Client: The target is the arginine repressor from the Terrabacteria group, possibly just one domain of it: MEVMKQLRQQAIRDLIVRRRIRTQQELANALRDRGFRATQATISRDVAELGLVKQARDGVLCYALPPRLAETEPSAEDRLRGLLRDLPIEVHEAGLLLVVRTIPGSAHALAAALDRARWPEVVGSIAGDDTVFIALRDRTARTRVRQRLLALAG

The starting nanobody, numbered sequentially along its chain: EVQLVESGGGLVQPGGSLRLSCTTSTSRKLNGPMGWYRQAPGKQRELVASITVLGSTNYADSMKGRFTISRDNARNTVFLEMNNLTTEDTAVYYCNAKDNYYGEGDPEYWGQGTQVTVSS

Consultant: Every structure and outcome here is computed, with each mutation's effect deduced from how a structure predictor rates the interface.

Client: The first design has R to M at position 28 in CDR1 and V to T at position 53 in CDR2. R28 rests against the target's G154, and V53 against its E90. What happens?

Consultant: The pair is predicted to impair binding severely, leaving no reliable placement on the target. It removes a positive charge and makes a nonpolar contact polar, and either could be responsible. The starting nanobody remains the current lead.

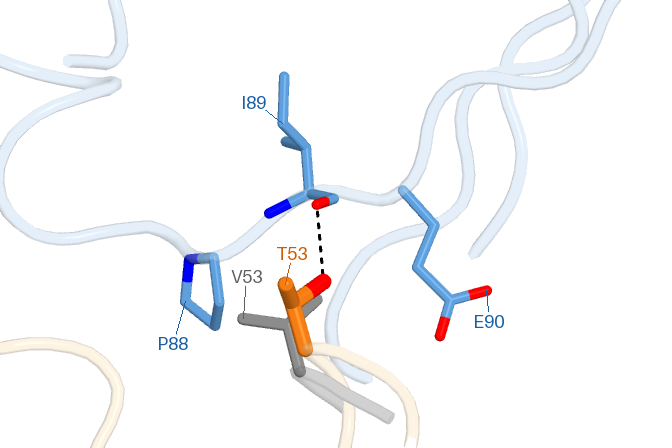
V to T at position 53 by the target's P88, I89 and E90, with old side chains gray, new ones orange and target residues blue. Throughout, dashed lines are the polar contacts of just the one model drawn; only those that persist from model to model count as bonds in the text.

Client: Next are S to A at position 27, N to F at position 100 and Y to F at position 102. S27 has no consistent contact, while in CDR3, N100 hydrogen-bonds to the target's R146 and Y102 grazes it.

Consultant: By the model, this design is far less likely to bind, and its position is unresolved. Phenylalanine is bulkier than asparagine and has no polar group, which may suit that spot poorly.

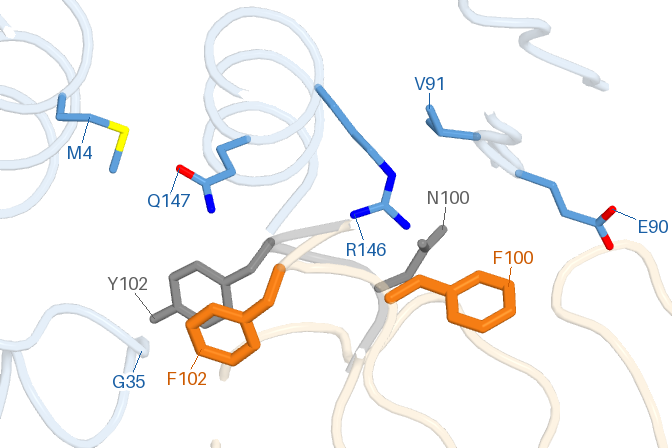
N to F at position 100 and Y to F at position 102, with the target's E90, V91, R146 and Q147.

Client: What about L to K at position 54 with Y to V at position 102? L54 lies against the target's P88, E90, R101 and T102, and Y102 brushes R146.

Consultant: Together they are predicted to impair binding greatly, with no dependable pose. Lysine may bring an unwelcome positive charge near the target's R101, though the valine could also contribute.

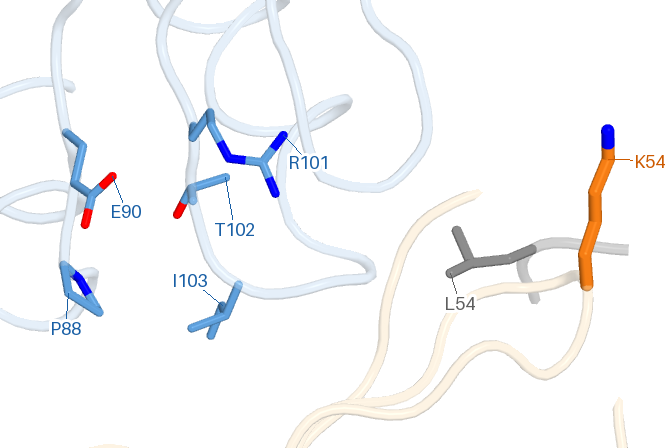
L to K at position 54, with the target's P88, E90, R101 and T102.

Client: Now T to N at position 26, K to W at position 29 and Y to H at position 101. T26 makes no regular contact. K29 hydrogen-bonds to the target's backbone at L84, R85 and G154, and Y101 leans on its L150.

Consultant: The model finds this design less likely to bind and cannot place it confidently. Tryptophan cannot mimic lysine's flexible reach, and histidine offers L150 less nonpolar surface, so both are suspects.

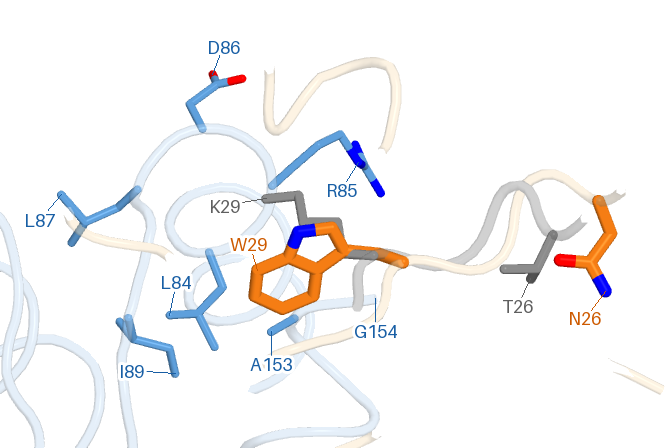
K to W at position 29 and T to N at position 26, with the target's L84, R85 and G154.

Client: And T to R at position 52 with L to I at position 54? T52 only skims the target's E90, while L54 contacts P88, E90, R101 and T102.

Consultant: This is predicted to improve binding, and it becomes the current lead. R52 forms a salt bridge with E90, although it also approaches the target's positive R101. I54 sits against E90 and T102, and the nanobody's K29 loses its bond to L84. The new charge pair plausibly outweighs the repulsion, but neither mutation is tested alone.

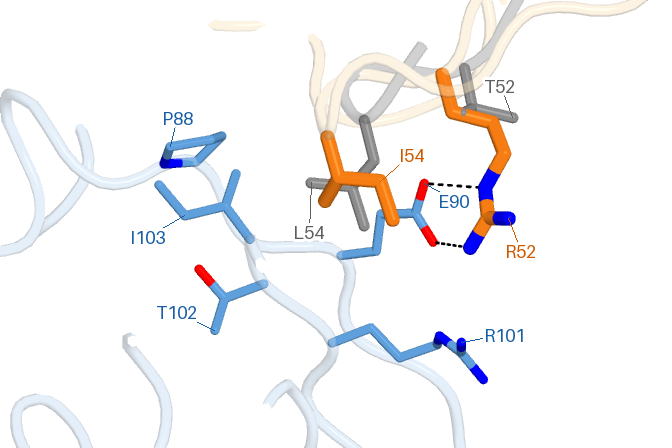
T to R at position 52 and L to I at position 54, with the target's E90, R101 and T102.

Client: On that lead, consider K to T at position 29, S to Q at position 56 and N to T at position 100. K29 now bonds to the target's backbone at R85, A153 and G154, and S56 has no steady partner. N100 bonds to the target's V91 backbone and, through its own backbone, to R146.

Consultant: Binding is predicted to be impaired. T29 only grazes A153 and G154, Q56 brushes R101, and T100 keeps just the R146 bond. The nanobody's D106 also loses its salt bridge to R146. Several polar links go with little in return, which probably explains the decline.

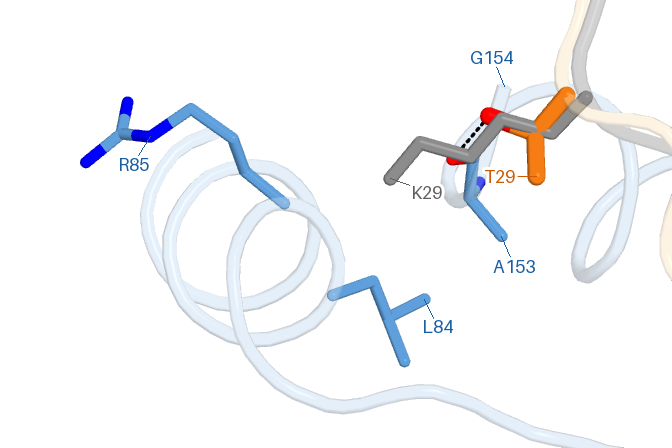
K to T at position 29, with the target's L84, R85, A153 and G154.

Client: Suppose S to T at position 27 accompanies S to Q at position 56 and N to T at position 100. S27 lightly touches the target's G154, S56 is free, and N100 links V91 and R146.

Consultant: That design is less likely to bind than the current lead, by the model. T27 has no consistent contact, Q56 hardly reaches R101, and T100 again drops the V91 bond. Threonine may be too short to reach that strand.

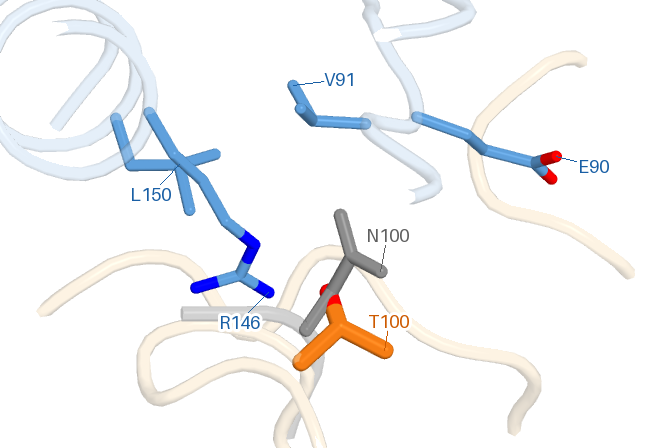
N to T at position 100, with the target's E90, V91, R146 and L150.

Client: How about N to M at position 31, Y to K at position 101 and G to W at position 103? N31 skims the target's I89, E90 and L150, and G103 skims E93 and R146. Y101 lies against Q147 and L150, with its backbone bonded to R146.

Consultant: These mutations are predicted to impair binding. M31 settles against L150 and A153, and I54 gains R101, but K101 scarcely meets the target's helix and W103 finds no partner. The nanobody's K29 also loses its hold on G154 and its bond to A153. Lysine probably replaces the ring poorly beside the positive R146.

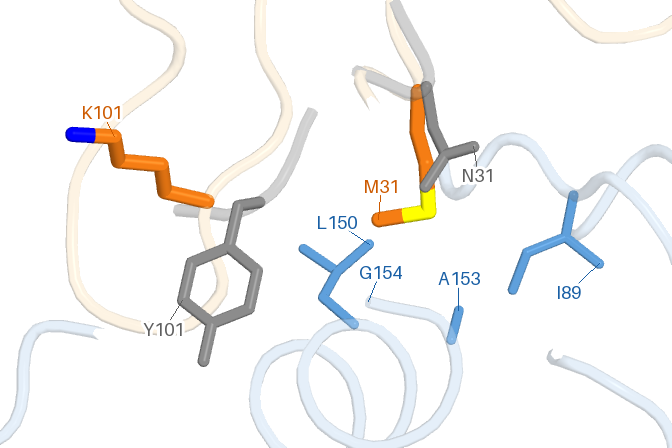
N to M at position 31 and Y to K at position 101 by the target's I89, L150 and A153, with the old binder laid onto the new pose.

Client: Then come I to F at position 54, Y to P at position 102 and D to K at position 106. I54 rests on the target's E90 and T102, Y102 grazes E93, R146 and Q147, and D106 pairs with R146.

Consultant: The model makes this design much less likely to bind, with no trustworthy arrangement. The ring might crowd the site, proline might distort CDR3, or lysine might repel R146.

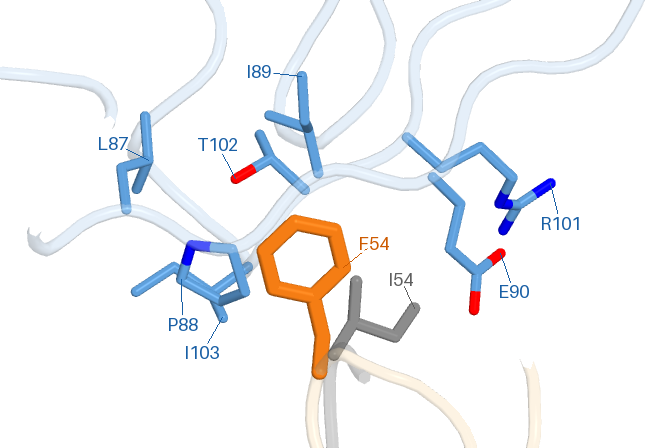
I to F at position 54 by the target's E90, R101 and T102, with the variant laid onto the earlier pose.

Client: What of just S to T at position 27 and N to T at position 100? S27 brushes the target's G154, and N100 bonds to V91 and R146.

Consultant: The two are predicted to impair binding. T27 still brushes G154, but the nanobody's K29 loses its backbone bond there. T100 holds only R146, so the unreplaced V91 bond is again a possible cause.

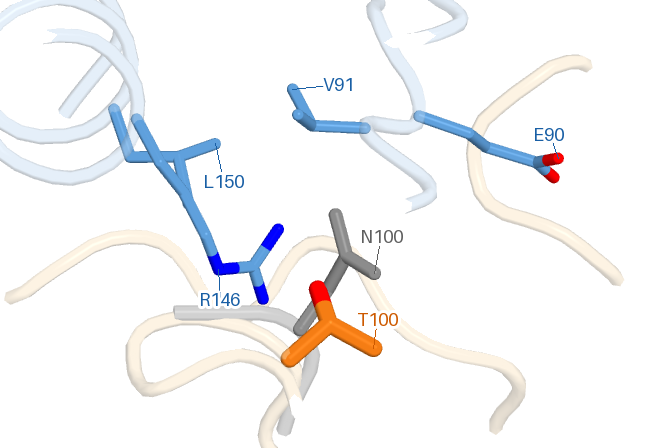
N to T at position 100, beside the target's V91, R146 and L150.

Client: Take R to K at position 28, N to F at position 31 and I to L at position 54. R28 glances off the target's G154, N31 skims I89, E90 and L150, and I54 contacts E90 and T102.

Consultant: This design is far less likely to bind, by the model, and has no settled pose. Two mutations are conservative, so the bulky F31 is the natural suspect, though nothing isolates it.

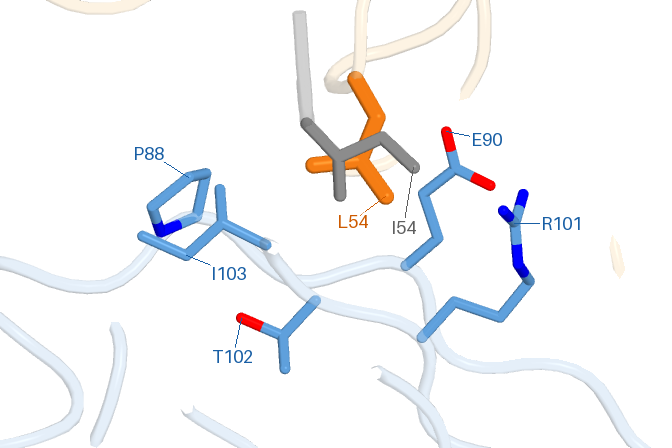
I to L at position 54, with the target's P88, E90, R101 and T102.

Client: And K to T at position 29 with N to T at position 100? K29 holds the target's R85, A153 and G154, and N100 holds V91 and R146.

Consultant: Here the predicted impairment of binding is large, and the nanobody cannot be placed reliably. Shortening both side chains may loosen two attachment points at once. The contacts don't explain why the version that also has Q56 suffers less.

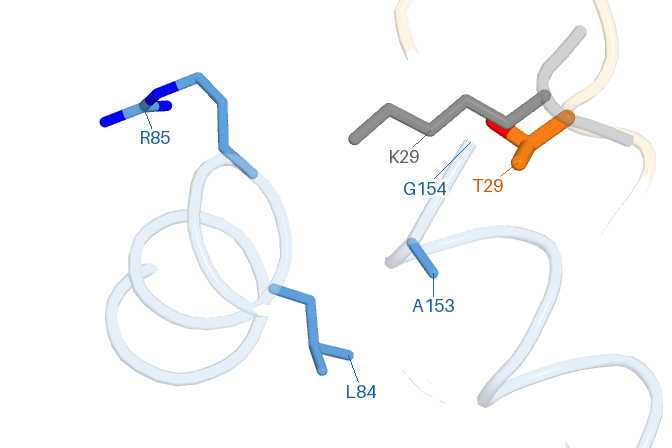
K to T at position 29, beside the target's R85, A153 and G154.

Client: Next, N to I at position 100 and Y to F at position 101. N100 bonds to the target's V91 and R146, while Y101 bonds to R146 and covers Q147 and L150.

Consultant: By the model, the design is much less likely to bind, and no convincing pose emerges. Both side chains lose their polar groups, which may matter beside a partly polar helix.

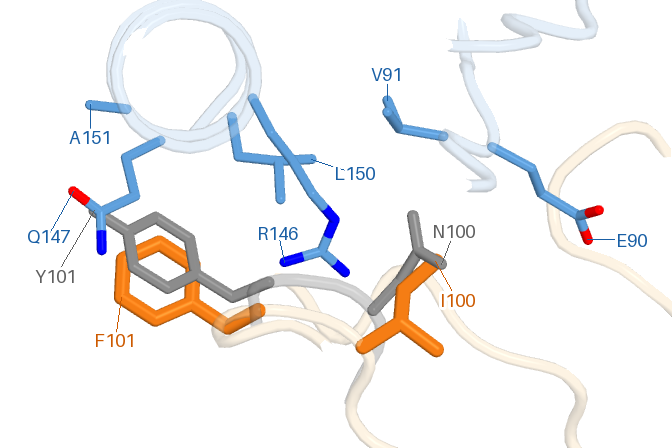
N to I at position 100 and Y to F at position 101, with the target's V91, R146, Q147 and L150.

Client: What about S to Q at position 56 with N to T at position 100? S56 has no regular contact, and N100 bridges the target's V91 and R146.

Consultant: This combination is predicted to impair binding. Q56 finds no partner, and T100 retains only R146. I54 picks up R101, but the nanobody's K29 loses G154 and its bond to A153. The lost hydrogen bonds seem to outweigh the added packing.

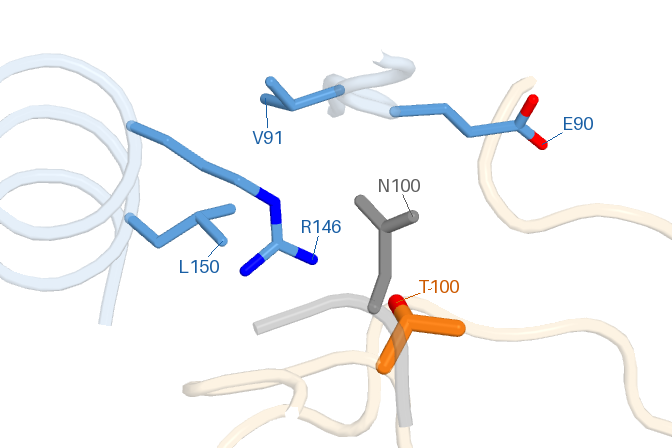
N to T at position 100, near the target's E90, V91 and R146.

Client: Now K to L at position 29, E to D at position 104 and D to G at position 106. K29 bonds to the target's R85, A153 and G154, E104 just reaches E93, and D106 forms the salt bridge with R146.

Consultant: The model rates this design far less likely to bind and leaves its placement uncertain. Leucine cannot make lysine's side-chain bonds, aspartate shortens the reach at 104, and glycine removes a charge. Their shares cannot be separated.

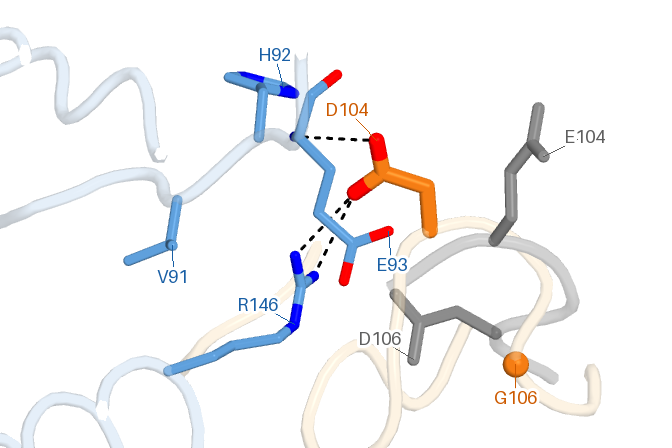
E to D at position 104 and D to G at position 106, with the target's H92, E93 and R146.

Client: How do K to T at position 29, N to T at position 100 and D to G at position 106 fare? K29 holds the target's R85, A153 and G154, N100 holds V91 and R146, and D106 pairs with R146.

Consultant: They are predicted to improve binding greatly, making this the current lead. T29 only brushes L150 and G154, T100 keeps its backbone bond to R146, and G106 has no steady contact. The gains lie elsewhere on the nanobody: N31 now bonds to the target's V91 backbone, I54 adds I89 and R101, and E104 engages H92 and E93, although V53 leaves P88.

The two threonines alone fare very badly, so G106 makes the difference in this background. Glycine's flexibility may let the loops reseat, with N31 supplying the V91 bond that T100 gives up.

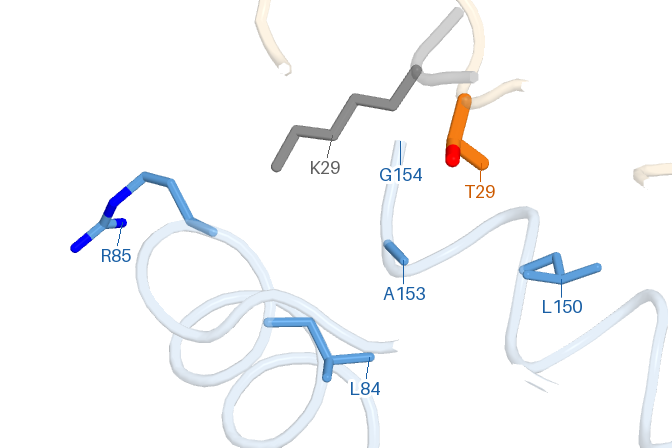
K to T at position 29, with the target's R85, L150, A153 and G154.

Client: From there, consider V to I at position 53, Y to A at position 101 and Y to F at position 102. V53 rests on the target's E90 and bonds to it through the backbone. Y101 bonds to R146 and lies on L150, while Y102 grazes R146 and Q147.

Consultant: This is predicted to impair binding sharply, leaving no credible pose. Losing the ring over L150 seems the likeliest cause, though the larger I53 might also crowd E90.

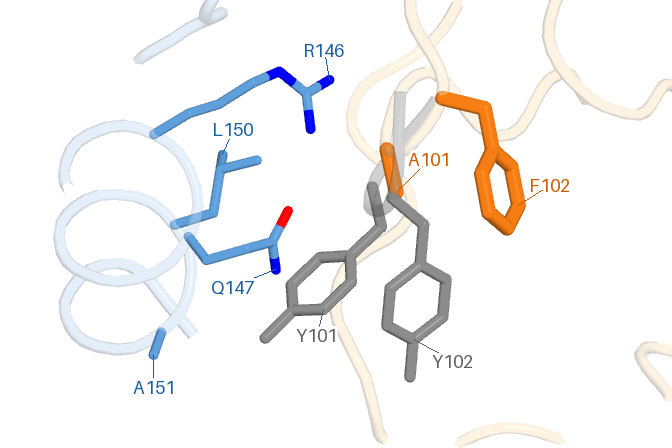
Y to A at position 101 and Y to F at position 102 by the target's R146, Q147 and L150, with the variant laid onto the earlier pose.

Client: And N to I at position 31, I to T at position 54 and E to W at position 104? N31 bonds to the target's V91 and touches L150, I54 contacts I89, E90, R101 and T102, and E104 hydrogen-bonds to H92 and the E93 backbone.

Consultant: This design is far less likely to bind, by the model, and its position is undetermined. It removes polar groups from two hydrogen-bonding sites and shrinks a nonpolar contact, any of which could hurt.

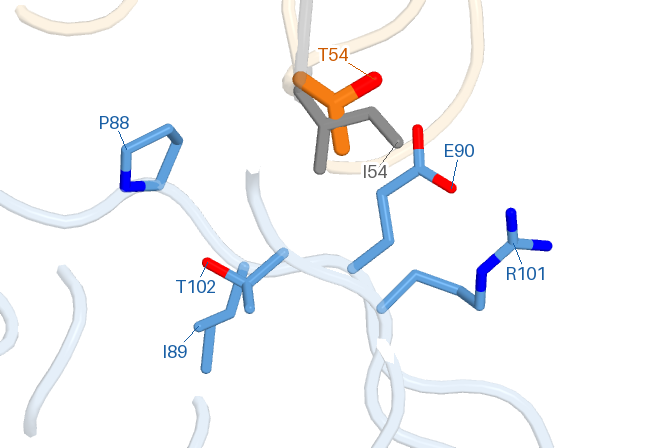
I to T at position 54 by the target's I89, E90, R101 and T102, with the variant laid onto the earlier pose.

Client: Which design is best overall?

Consultant: The one carrying T29, R52, I54, T100 and G106. By the model it is far more likely to bind than the start, with moderate confidence in its interface: EVQLVESGGGLVQPGGSLRLSCTTSTSRTLNGPMGWYRQAPGKQRELVASIRVIGSTNYADSMKGRFTISRDNARNTVFLEMNNLTTEDTAVYYCNAKDTYYGEGGPEYWGQGTQVTVSS

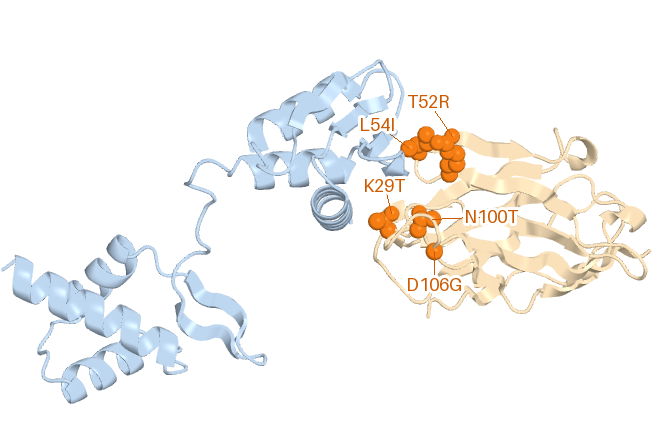
The whole final complex, with the target pale blue, the binder pale orange and side chains that differ from the start as orange spheres.

Client: So what does this target want from a binder?

Consultant: The predictions favor gripping its strand from E90 to E93 together with the helix bearing R146 and L150. Around E90, they favor arginine at nanobody position 52 for the salt bridge and compact nonpolar side chains at 53 and 54, here valine and isoleucine. Along the strand, they favor hydrogen-bonding side chains: asparagine at 31 for V91, and glutamate at 104 for H92 and E93. On the helix, the backbone at 100 and 101 holds R146, while tyrosine at 101 covers L150.

Threonines at 29 and 100 are favored only alongside glycine at 106, a combination that makes the salt bridge to R146 dispensable. The predictions argue against large nonpolar residues at 31 or 100, charged, polar or aromatic ones at 54, and replacing Y101. Those mutations all come in groups, so each warning is an inference.